The site on phosphatidylethanolamine-binding protein from Pseudomonadota poses a mixed chemical problem. It consists mostly of loops, in which aromatic rings, charged side chains and exposed backbone lie close together, and a helical minibinder of 94 residues has to accommodate all of them. Every structure and binding effect described here is computed, not measured.

Target sequence: MFNITKTAAALILTGLFSNVSFAAEFNLSSPDLQQGQAIAKAQYWNHFGCQGSNIRPQLDWQNAPKKTKSFAVTVYDNDAPTGSGFWHWVVYDIPANTSSIASKSLPLGAVEGNTDMGKAGYFGPCPPEGRKHNYTYKVYALDVEKLDVPKGATSALIGFFIHQHALGTASITVAAGPR

Starting binder sequence: SQEELEAEGEKEAMALIKELIELLKGSDDPAEALKEIMKRTREFFEEQVKKGVSRDFLKKIAAYFIMDIGFEFEDEELRREFVKFMFDLQKKLQ

Each round makes one or two swaps in the reference, the best binder up to that point, and is judged against it. The starting binder is the first reference.

Round 1 makes the swap Q90Y in helix 4, and the variant is predicted to bind far worse. Binder Q90 hydrogen-bonds to the backbone of target D116 and M117 and rests against G118. The tyrosine variant cannot be placed reliably on the target, so its contacts are unknown, but a bulky ring probably cannot reproduce the amide's bonding geometry. Q90 stays.

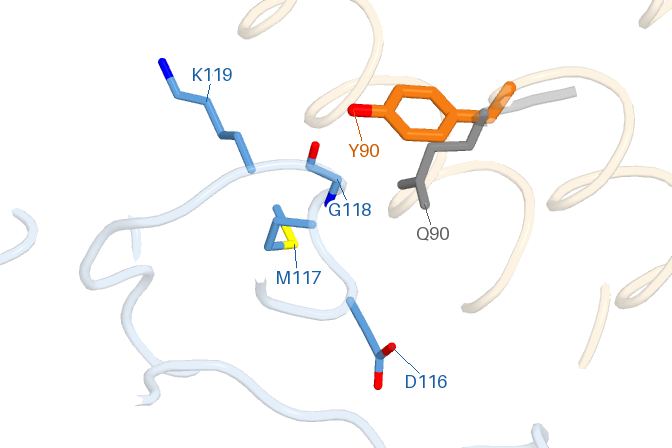
Q90Y overlaid on the reference pose near target D116, M117, G118 and K119, with the old side chain gray, the new one orange and target residues blue. In every panel, a dashed line is a polar contact in that particular model; the text goes by what most predictions agree on, which may be fewer bonds.

In round 2, D56T in helix 3 has a strongly negative predicted effect. Binder D56 lies against target K119 and forms a salt bridge with it. Threonine has no charge to offer that lysine, a plausible cause of the loss, although the variant yields no dependable bound structure. The reference keeps D56.

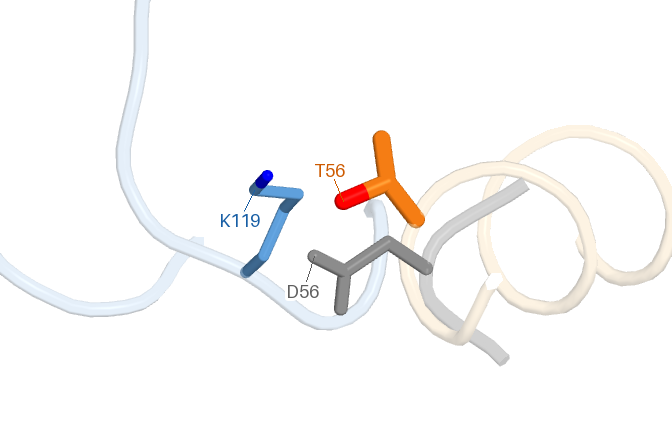
D56T overlaid on the reference pose beside target K119.

Round 3 tests K60L in helix 3, which is expected to help greatly. The lysine contacts target W45 and F123, and leucine keeps both while adding M117 and K119. A branched hydrocarbon seems better suited to this largely nonpolar patch, and it also removes a positive charge near target K119. K60L is carried forward.

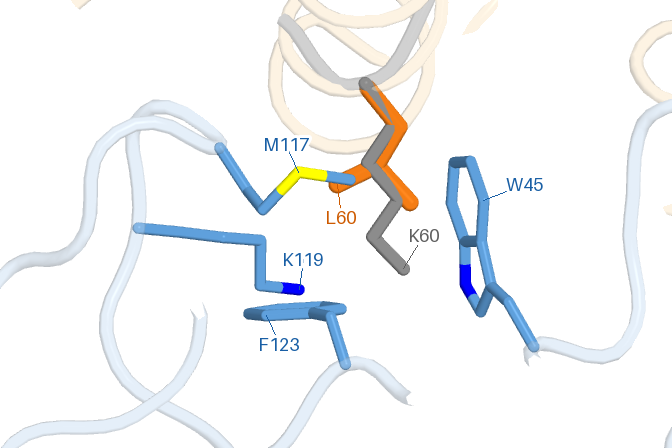
K60L among target W45, M117, K119 and F123.

With F87R in helix 4, the round 4 variant is predicted to bind much worse. The phenylalanine ring lies against target T82 and D116. Arginine replaces that packing with a salt bridge to D116, while binder V83 loses target T82 and binder A63 loses target F86. The ion pair apparently cannot repay the lost packing, and F87 is retained.

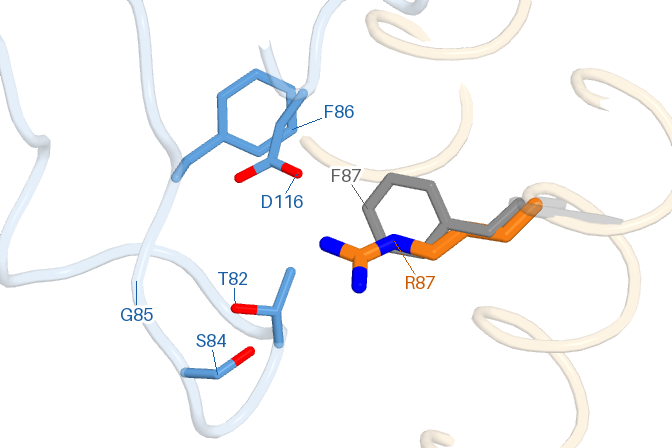
F87R with target T82, F86 and D116.

Round 5 introduces Y64A in helix 3, and the predicted effect is positive. The tyrosine touches target F48 and hydrogen-bonds to target R179. Alanine still reaches F48, and R179 now forms a salt bridge with binder D68. Binder F71 also exchanges a contact with target H133 for one with D79. Removing the ring may give the charged pair room to meet. Y64A joins the reference.

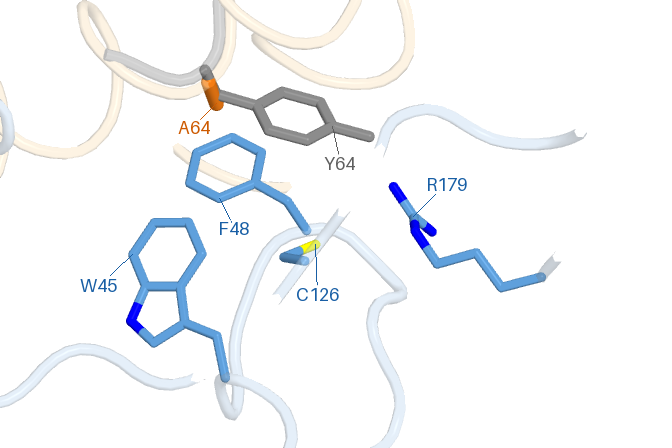
Y64A with target W45, F48, C126 and R179.

Round 6 combines E10F in helix 1 with Q90F in helix 4, a pair expected to hurt severely. Binder E10 sits against target H47 and F48, hydrogen-bonding to the histidine and to the F48 backbone. Phenylalanine side chains can make neither these bonds nor those of binder Q90. The variant's placement is uncertain, and the loss cannot be divided between the swaps. Neither is kept.

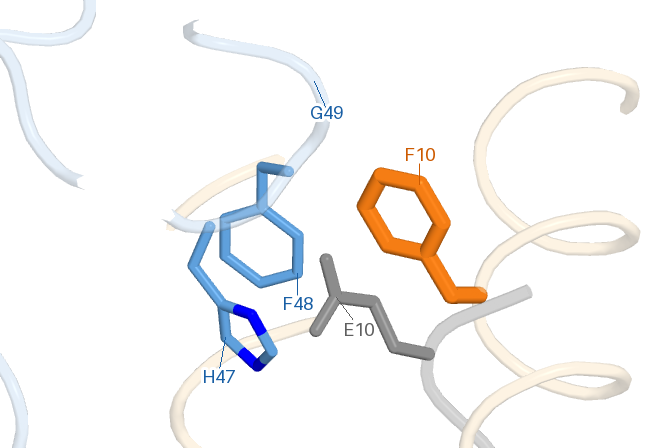
E10F beside target H47, F48 and G49.

In round 7, K59R in helix 3 leaves predicted binding about the same. Both side chains contact target G118. Arginine adds a hydrogen bond to its backbone, and binder I17 comes into contact with target F48, yet these additions bring no clear benefit. K59 remains.

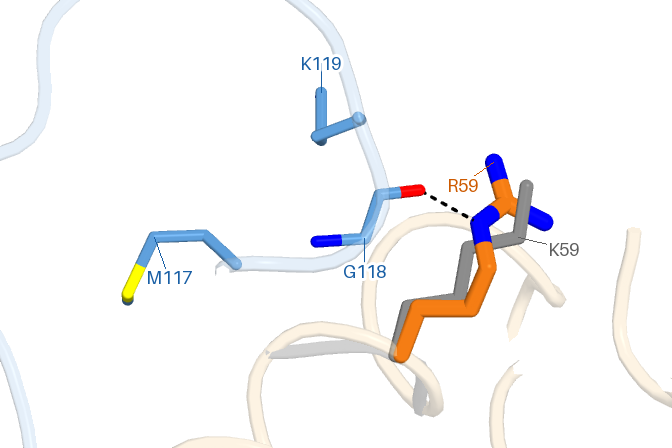
K59R near target M117, G118 and K119.

For Q90L in helix 4, round 8 predicts far worse binding. Leucine is close to glutamine in size but cannot hydrogen-bond through its side chain to the backbone of target D116 and M117. No trustworthy complex emerges, but together with round 1 the result suggests that the amide matters, beyond any question of bulk. The swap is dropped.

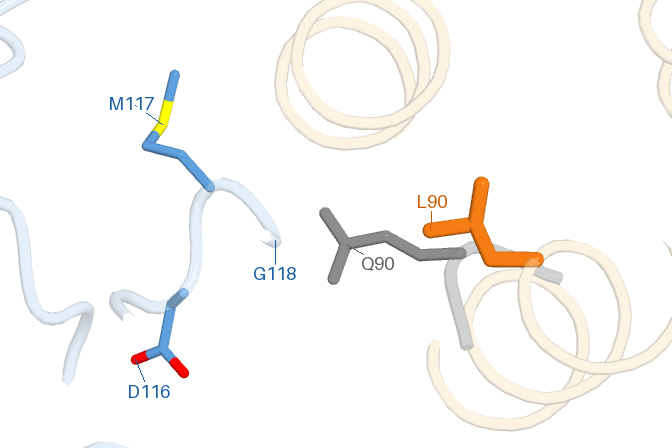
Q90L overlaid on the reference pose near target D116, M117 and G118.

Round 9 makes F71E in helix 3, with an essentially neutral predicted effect. The ring covers target D79, A80, P81 and R131. Glutamate instead contacts target P128, forms a salt bridge with R131 and hydrogen-bonds to H133. Binder E72 also pairs with R131, while the bridge from binder D68 to target R179 disappears. Gains and losses seem to cancel, and the reference is unchanged.

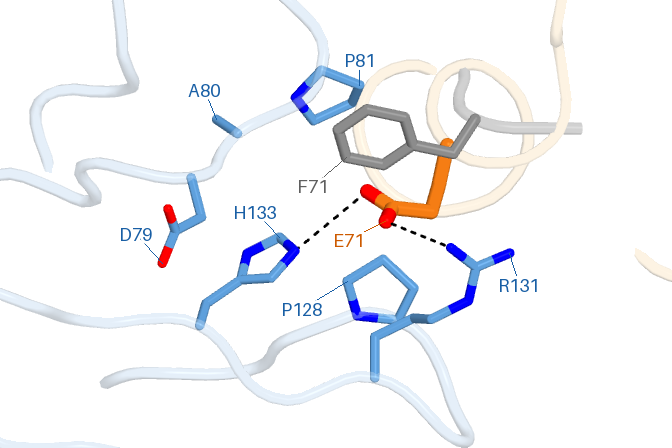
F71E with target D79, A80, P81, P128, R131 and H133.

Q94H, at the binder's C-terminus, is expected neither to help nor to hurt in round 10. Neither side chain makes a lasting contact with the target, which fits the lack of change. The swap is not adopted.

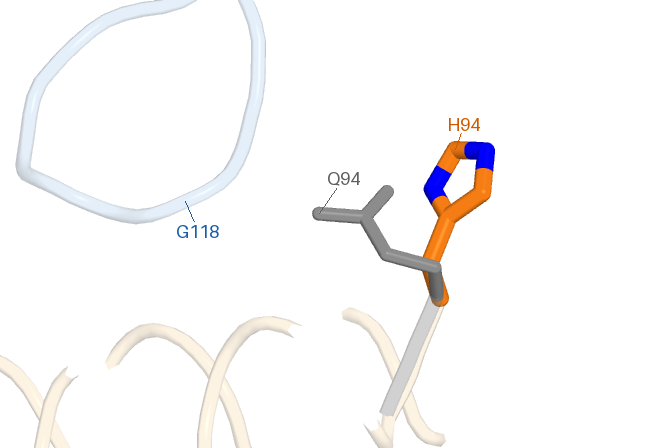
Q94H shown with target G118.

Round 11 pairs A63G with F71W, both in helix 3, and the variant is predicted to bind better. Binder A63 rests on target M117, whereas glycine only grazes F86, D116 and M117. Tryptophan retains the contacts with target A80, P81 and R131 and hydrogen-bonds to the D79 backbone, which phenylalanine, lacking a ring NH, cannot do. Elsewhere, binder I17 gains target F48 and binder M67 loses target P81. The new bond or a closer approach at glycine could contribute, but neither swap is tested alone. Both are carried forward.

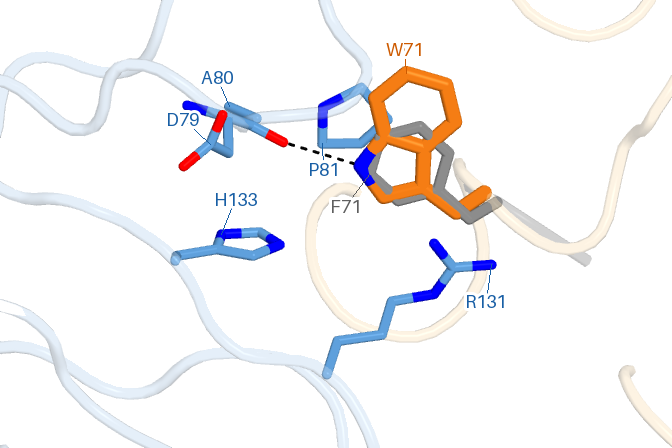
F71W with target D79, A80, P81, R131 and H133.

In round 12, M67F in helix 3 is expected to hurt. Methionine contacts target F86 and P128. The ring keeps F86 but leaves P128 for W45, M117 and C126, and binder I66 also meets target F86. The added contacts do not explain the decline, though a flexible chain may fit here more easily than a rigid ring. M67 stays.

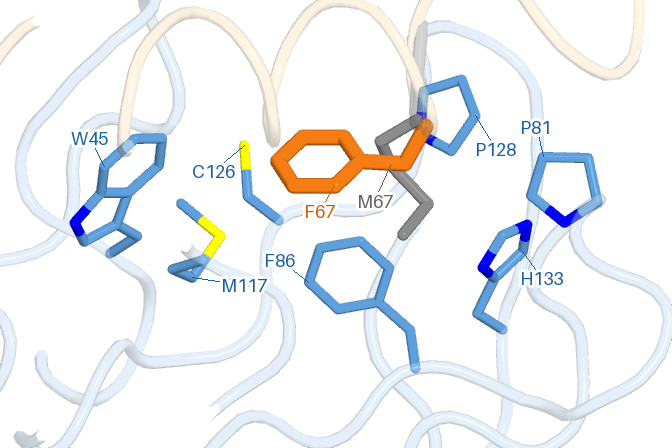
M67F among target W45, F86, M117, C126 and P128.

Round 13 tries D68Y in helix 3, and the predicted effect is large and negative. The salt bridge to target R179 gives way to contacts with F48 and P128 and a hydrogen bond to the C126 backbone. Other contacts shift too, with binder L60 losing target M117 and binder M67 moving from target P128 to W45 and M117. The lost charge pair and disturbed packing probably outweigh the gains, and D68 is kept.

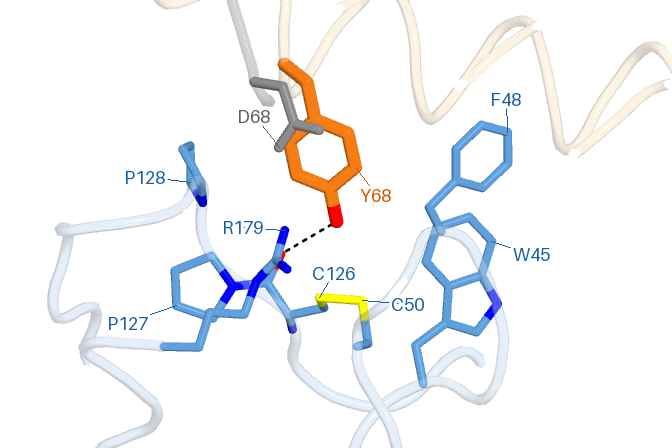
D68Y with target F48, C126, P128 and R179.

Carrying R40M in helix 2 and Q90Y in helix 4, the round 14 variant is predicted to bind far worse. Binder position 40 has no persistent target contact with either side chain. Tyrosine merely brushes target D116 and G118, without glutamine's backbone bonds. Binder A13 and I17 also lose target F48, and binder D56 loses its bridge to target K119. Given round 1, Q90Y is the likelier cause. Both swaps are discarded.

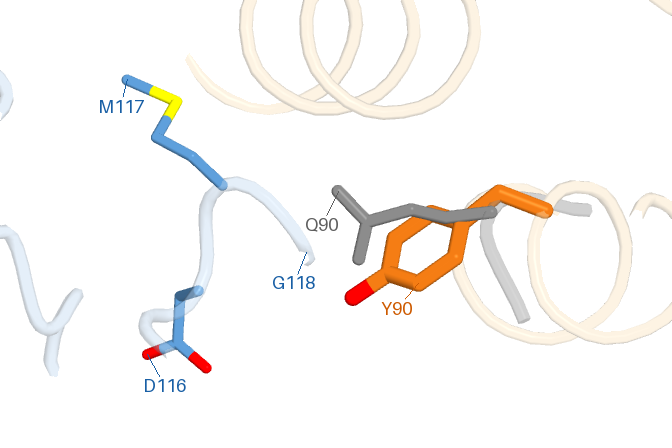
Q90Y beside target D116, M117 and G118.

Round 15 makes L60W in helix 3, with a negative predicted effect. Like leucine, tryptophan contacts target W45, M117 and K119, but it exchanges F123 for H47. Nonpolar character alone thus seems insufficient, and the indole may be too large to sit as leucine does. L60 remains.

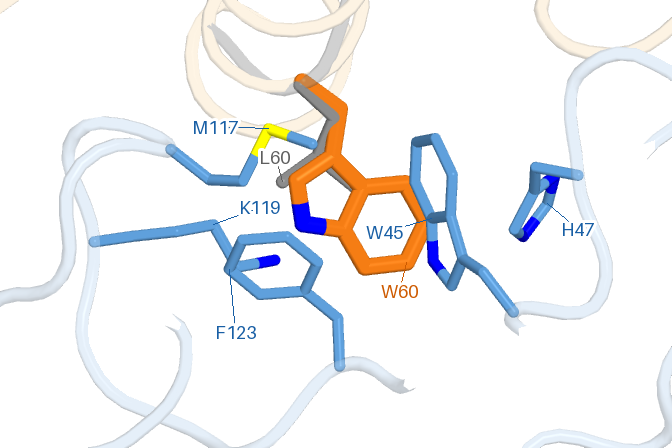
L60W among target W45, H47, M117, K119 and F123.

In round 16, G63N in helix 3 is expected to hurt greatly. Where glycine scarcely meets the target, asparagine presses on target F86 and M117 and hydrogen-bonds to the backbone of D116 and M117. Some contacts form elsewhere, but binder A13 and I17 lose target F48, and binder D56 no longer lies against target K119. The larger residue may shift the binder and crowd the backbone that binder Q90 already uses. G63 is retained.

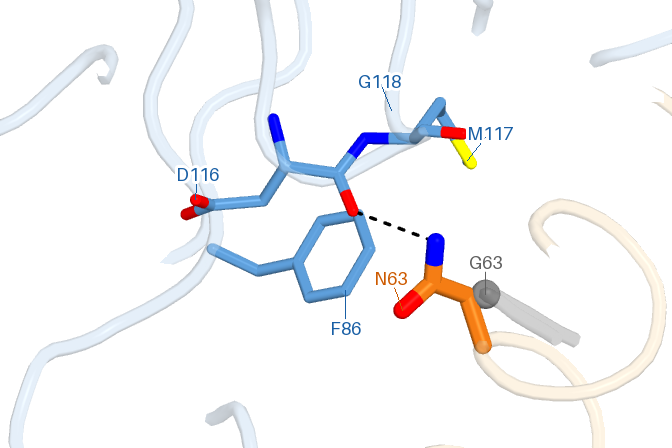
G63N with target F86, D116, M117 and G118.

Round 17 joins D68L in helix 3 to F87M in helix 4, and predicted binding is much worse. Leucine cannot form the salt bridge and only skims target R179, F48 and the stretch from C126 to P128. Methionine does not maintain the ring's contacts with target T82 and D116. Either loss could matter, and neither swap is kept.

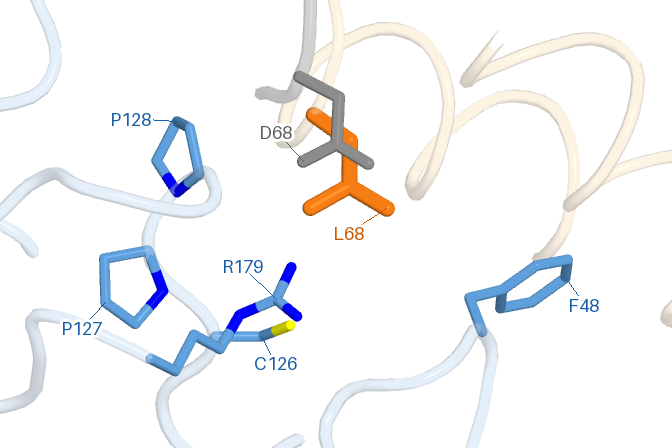
D68L near target F48, C126, P127, P128 and R179.

Round 18 tests A13S in helix 1 with F87L in helix 4, and the predicted effect is negative. Serine makes only glancing contact with target F48, against which alanine sits, and binder I17 loses that ring as well. Leucine fails to hold target T82 and D116. Packing appears to loosen in both places, so the cause cannot be assigned to one swap. The reference stands.

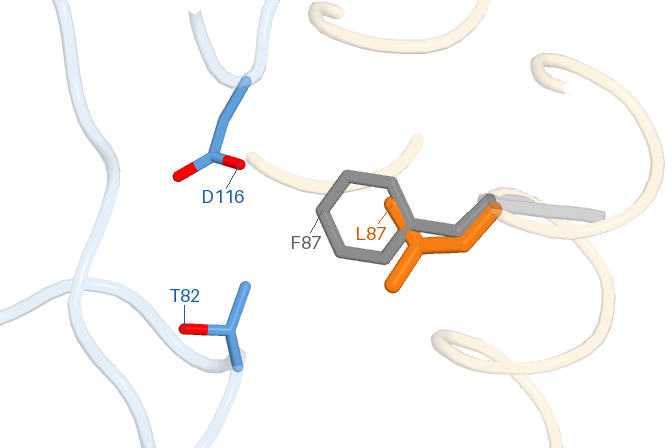
F87L beside target T82 and D116.

The best design overall is the round 11 variant, which carries K60L, A63G, Y64A and F71W and is predicted to bind far better than the start, with a confidently modelled interface.

Final binder sequence: SQEELEAEGEKEAMALIKELIELLKGSDDPAEALKEIMKRTREFFEEQVKKGVSRDFLKLIAGAFIMDIGWEFEDEELRREFVKFMFDLQKKLQ

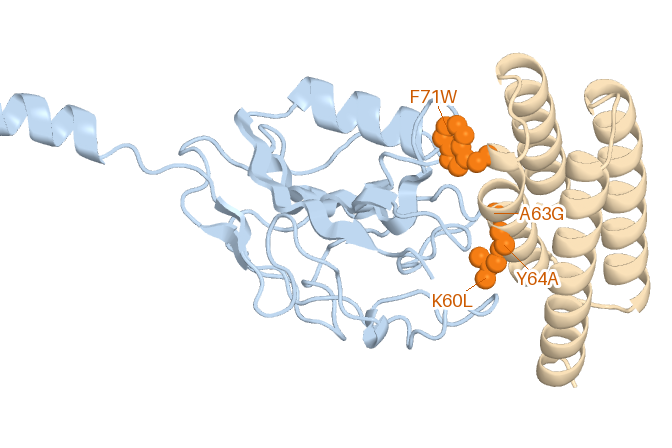
The whole final complex, with the target pale blue, the binder pale orange and side chains that differ from the start as orange spheres.

Against this target, the predictions favor a binder whose helix 3 combines closely fitting nonpolar residues with complementary charges. They prefer leucine at 60 against target W45, M117 and F123, small residues at 63 and 64, and methionine at 67 against target F86 and P128. Aspartates at 56 and 68 pair with target K119 and R179. Binder position 71 is more tolerant, since glutamate roughly matches phenylalanine, and tryptophan is favored in combination with G63.

On the flanking helices, the predictions favor glutamine at 90 for the backbone of target D116 and M117, and phenylalanine at 87 over target T82 and D116. Binder E10 supplies hydrogen bonds at target H47 and F48, while binder A13, M14 and I17 gather around the F48 ring, although no round isolates these helix 1 roles. The changes to avoid are those that remove the amide at 90, the charges at 56 and 68 or the ring at 87, and those that add bulk at 60, 63 or 67, even when they bring new contacts.